Client: The target is a DinB-like domain-containing protein from Chloroflexota: MDKATLIRRIHEERERLLQALEGLSPEEMTDVPVVGEWTVKDILAHLAVWQGRLITALFQLEQGRRPKDLELSPAEVDALNARIYREQKDRPLERVLADLHGTFQQLLRRLERFSDADLTQPGRFPGLAGPLWELIASETYEHDAEHRVDIERWRAARRGSPGG

The starting nanobody is: EVQLVESGGGLVQPGGSLRLSCAASGFPFRLYAMYWVRQAPGKGLEWVSEIPPLGIVEKYADSVEGRFTISRDNAKNTLYLQMNSLRPEDTAVYYCAKGEGPGATLESLEESRGQGTLVTVSS

Consultant: The structures and binding effects discussed here are all computed predictions, not laboratory measurements.

Client: Numbering sequentially along each chain, what does changing the binder's tyrosine 32 to serine in CDR1 do?

Consultant: It is expected to hurt. Tyr32 rests against the target's Gln105, which serine is probably too short to reach. The mutant has no reliable pose, so the starting design stays.

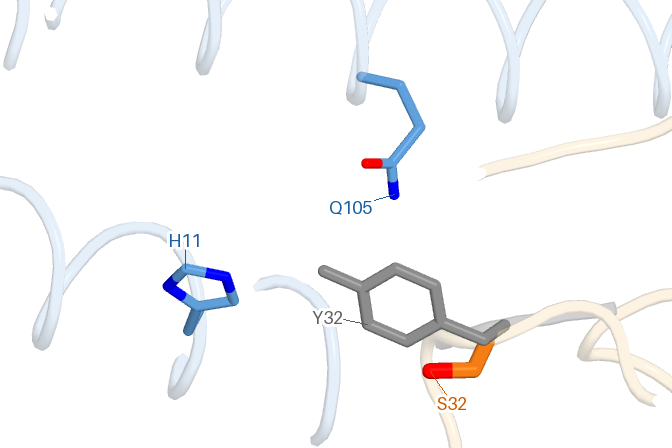
Tyrosine 32 to serine, with the old side chain gray, the new one orange, and target residues His11 and Gln105 blue. Here and below, any dashes link polar atoms that lie close in one sampled model; the discussion ignores those that don't recur across predictions.

Client: What about arginine 30 to tyrosine in CDR1, with isoleucine 56 to leucine in CDR2?

Consultant: A large predicted loss. Arg30 lies along the target's Leu18 and Gln19 and forms a salt bridge with its Glu22, while the binder's Ile56 meets target Leu97. Losing the charge may matter, but the mutant cannot be placed confidently, and either change could be responsible.

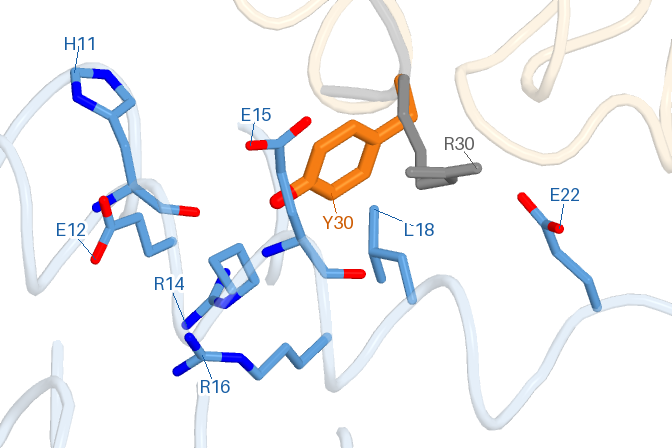
Arginine 30 to tyrosine, overlaid on the earlier pose near target Glu15, Leu18 and Glu22.

Client: And proline 102 to serine in CDR3?

Consultant: The predicted effect is neutral. Neither residue holds a steady contact with the target. The binder's Ile56 picks up target Met29 without evident benefit, and proline stays.

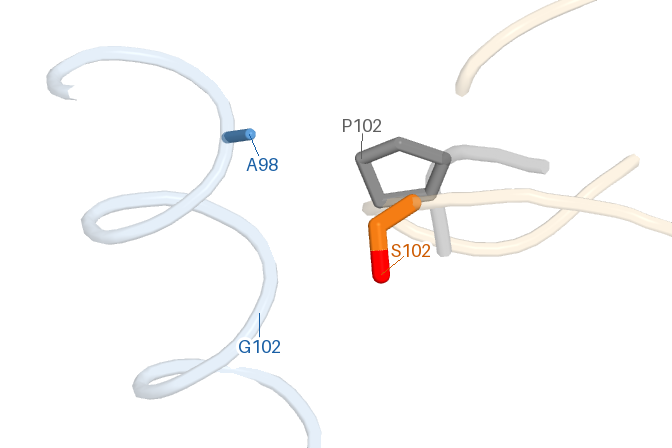
Proline 102 to serine, near target Ala98 and Gly102.

Client: Leucine 31 to valine with tyrosine 32 to threonine, both in CDR1?

Consultant: That pair is expected to hurt badly. Leu31 nestles among the target's His11, Arg14, Glu15, Leu18 and Phe104. Shortening it and its neighbor plausibly leaves gaps against these helices, though there is no dependable pose to show it.

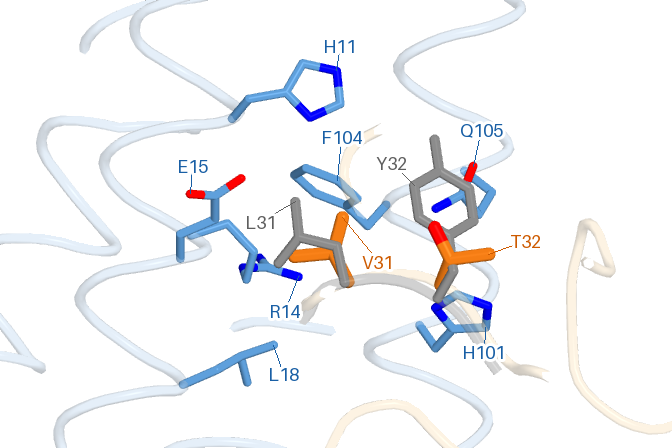
Leucine 31 to valine and tyrosine 32 to threonine, near target Leu18, Phe104 and Gln105.

Client: In the same loop, proline 28 to glutamine with leucine 31 to lysine?

Consultant: The predicted effect is strongly negative, and the binder's placement is uncertain. Pro28 normally sits against target His11 and Glu15. Glutamine may loosen the loop, while lysine brings a charge to leucine's partly greasy site.

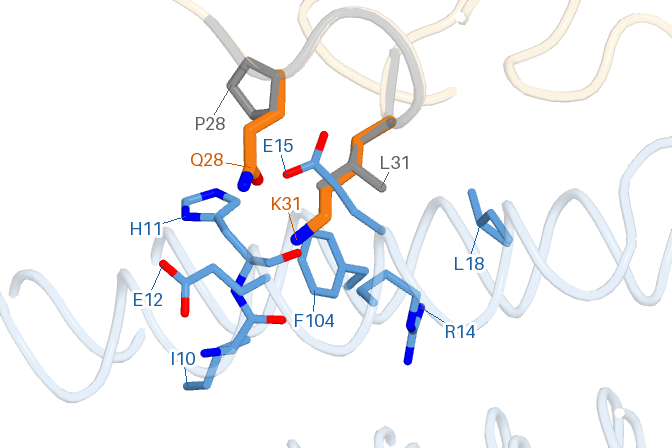
Proline 28 to glutamine and leucine 31 to lysine, overlaid on the earlier pose near target His11, Glu15 and Phe104.

Client: How do proline 53 to leucine and isoleucine 56 to phenylalanine fare together in CDR2?

Consultant: They give a large predicted loss, with no trustworthy pose. Pro53 touches target His101, and Ile56 touches target Leu97. Both replacements are hydrophobic but bulkier, so crowding is a possible cause.

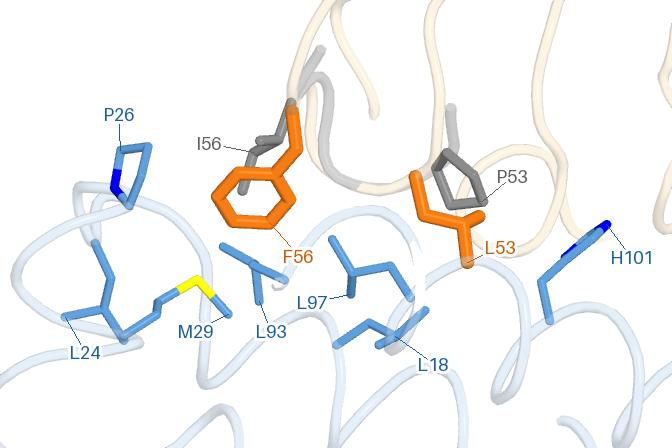
Proline 53 to leucine and isoleucine 56 to phenylalanine, near target Met29, Leu97 and His101.

Client: Proline 28 to alanine with arginine 30 to glycine?

Consultant: A heavy loss is predicted. Glycine cannot make the salt bridge to target Glu22, and both changes could make CDR1 floppier. No clear pose emerges, and the start remains the best design so far.

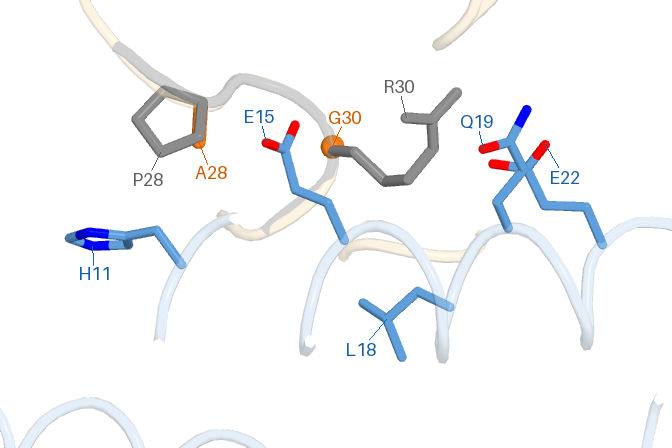
Proline 28 to alanine and arginine 30 to glycine, overlaid on the earlier pose near target His11 and Glu22.

Client: What about alanine 33 to tyrosine in CDR1?

Consultant: It is expected to help. Alanine makes no lasting contact, whereas the tyrosine ring reaches target His101, apparently filling unused space. The binder's Glu100, in CDR3, also gains packing against target Gln105 and a salt bridge with target Arg109. This becomes the best design so far.

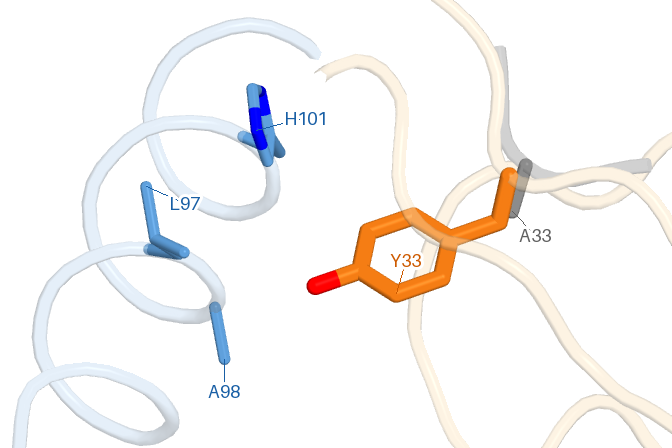
Alanine 33 to tyrosine, near target Leu97, Ala98 and His101.

Client: On that background, glutamate 58 to isoleucine in CDR2?

Consultant: A predicted gain, and it carries forward. Neither side chain steadily touches the target. Elsewhere, target His11 trades the binder's Leu31 for its Pro28, and the binder's Ile56 reaches target Met29. These shifts do not clearly explain the gain.

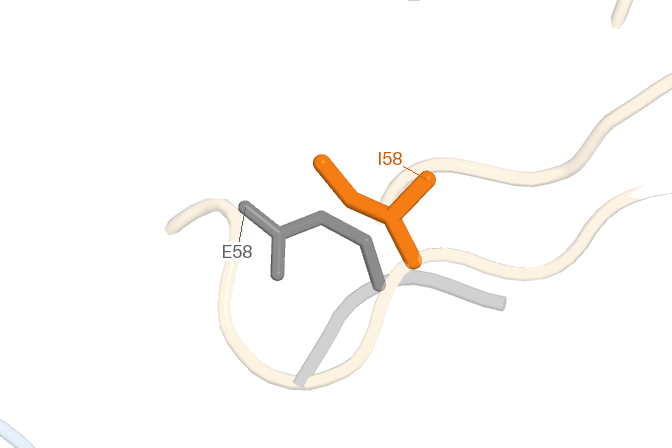
Glutamate 58 to isoleucine, with no target residue close enough to draw.

Client: Leucine 54 to valine, also in CDR2?

Consultant: The predicted effect is sharply negative, so leucine stays. Leu54 lies against the target's Leu18 and Leu21; valine keeps Leu21 but exchanges Leu18 for Leu97. The binder's Pro28, Arg30 and Glu100 each lose a contact too, suggesting that the shorter side chain disturbs how the whole binder sits.

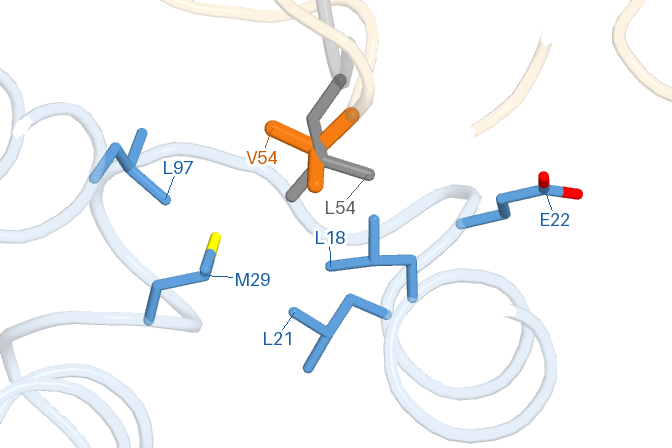
Leucine 54 to valine, near target Leu18, Leu21 and Leu97.

Client: Tyrosine 33 to alanine with glutamate 100 to aspartate?

Consultant: This mutant is expected to hurt greatly. Alanine gives up target His101. The shorter aspartate loses target Gln105 and replaces the salt bridge to target Arg109 with a backbone hydrogen bond. New contacts from the binder's Leu31 and Pro102 apparently cannot compensate.

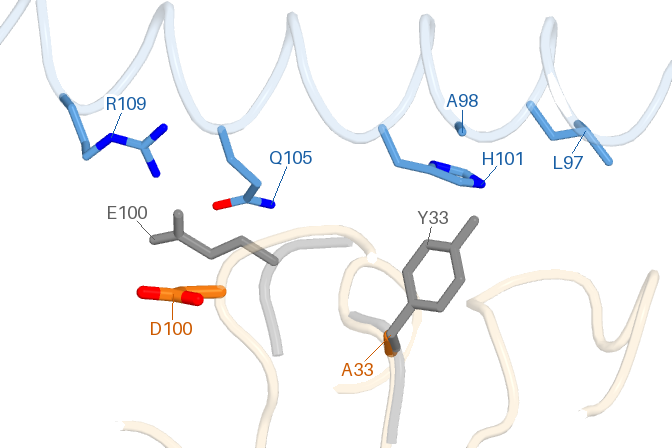
Tyrosine 33 to alanine and glutamate 100 to aspartate, near target His101, Gln105 and Arg109.

Client: Leucine 31 to valine, now with glycine 103 to aspartate in CDR3?

Consultant: A loss is predicted. Valine retains the target's Glu15 and Leu18 but misses its Arg14 and Phe104, and the binder's Arg30 loses a salt bridge it has by now formed with Glu15. Binder position 103 makes no stable contact either way, although replacing glycine could still alter the loop.

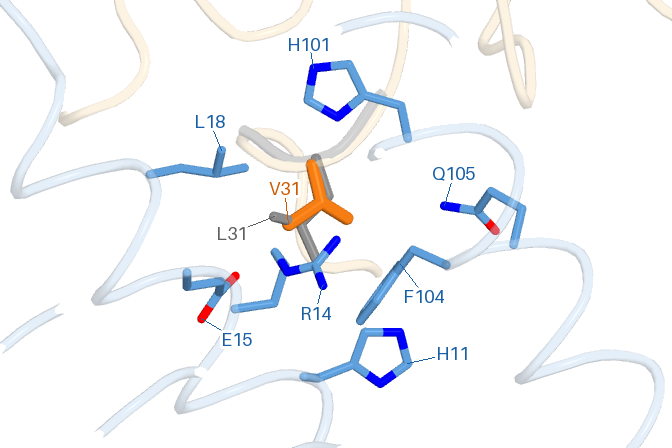
Leucine 31 to valine, near target Arg14, Glu15, Leu18 and Phe104.

Client: Arginine 30 to lysine with isoleucine 56 to leucine?

Consultant: Together they bring a large predicted loss. Arginine bridges the target's Glu15 and Glu22; lysine, despite its charge, only touches Glu15 and hydrogen-bonds to target Gln19. The binder's Ile56 fits against target Met29, Leu93 and Leu97, whereas leucine merely grazes that patch. Framework Asn74 also loses its hydrogen bond to target Glu22. Neither change can be blamed alone.

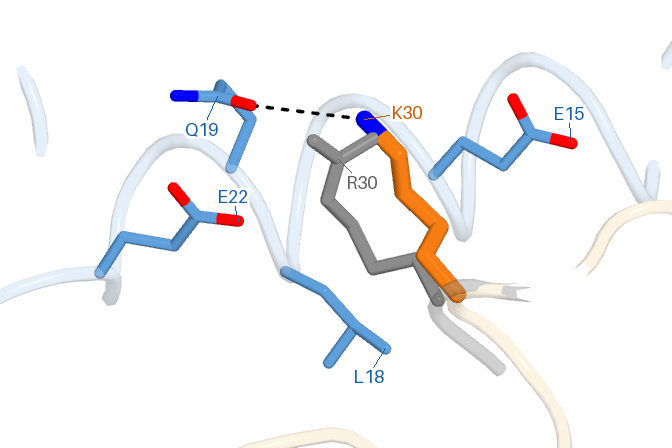
Arginine 30 to lysine, near target Glu15, Gln19 and Glu22.

Client: And tyrosine 33 to phenylalanine?

Consultant: The predicted effect is negative, so tyrosine stays. Both rings meet target His101. That points to a role for the hydroxyl, though the contacts do not reveal it.

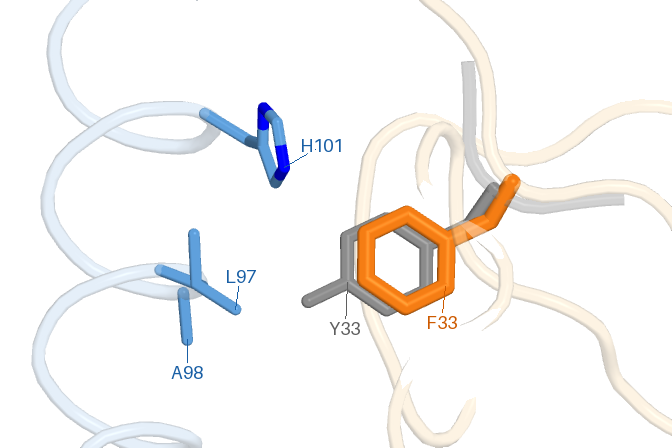
Tyrosine 33 to phenylalanine, near target Leu97, Ala98 and His101.

Client: Proline 28 to tyrosine in CDR1, with valine 57 to histidine in CDR2?

Consultant: The pair is expected to help, and both are kept. Tyrosine covers target His11 and Glu15, where proline at this stage touches only His11. Histidine keeps valine's contact with target Glu94 and adds neighboring Leu93. The binder's Leu31 regains target His11, while its Ile56 loses target Met29. Broader coverage may explain the gain, but the credit cannot be divided.

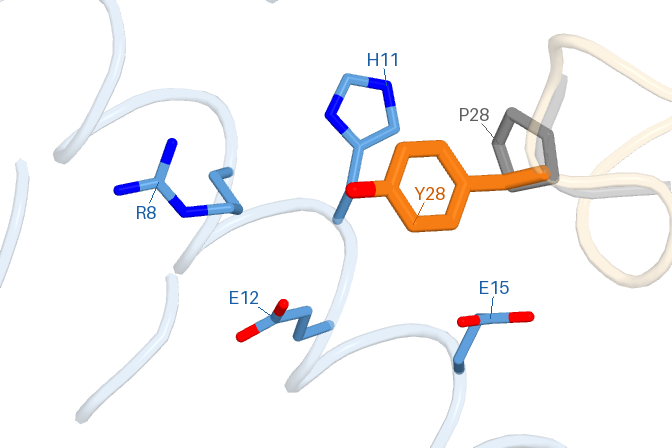
Proline 28 to tyrosine, near target Arg8, His11, Glu12 and Glu15.

Client: Which design is best overall?

Consultant: That one, with a large predicted gain over the start. It carries Tyr28, Tyr33, His57 and Ile58: EVQLVESGGGLVQPGGSLRLSCAASGFYFRLYYMYWVRQAPGKGLEWVSEIPPLGIHIKYADSVEGRFTISRDNAKNTLYLQMNSLRPEDTAVYYCAKGEGPGATLESLEESRGQGTLVTVSS

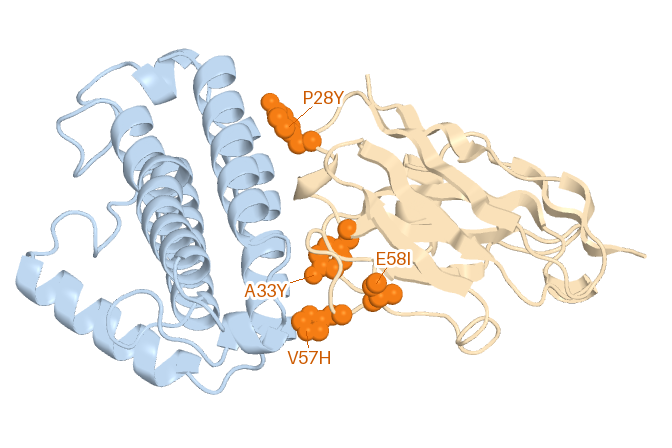
The final complex, with the target pale blue, the binder pale orange, and side chains that differ from the start as orange spheres.

Client: So what does this target want from a binder?

Consultant: The predictions favor close packing against its helices: leucines at binder positions 31 and 54 around target Leu18, and tyrosines at 32 and 33 against target Gln105 and His101. They also favor the binder's Tyr28 and His57 as a pair and, for unclear reasons, its Ile58.

The favored design matches charges too, pairing its Arg30 with target Glu15 and Glu22, its Glu100 with target Arg109, and its Lys59, never varied, with target Glu94.

The predictions discourage shortening the binder's leucines or removing Tyr32's ring or Tyr33's hydroxyl. They also support keeping its Arg30, Pro53, Ile56 and Glu100, although the evidence for these, as for Leu31, comes only from paired changes. Even chemically similar replacements can bring predicted losses on this surface.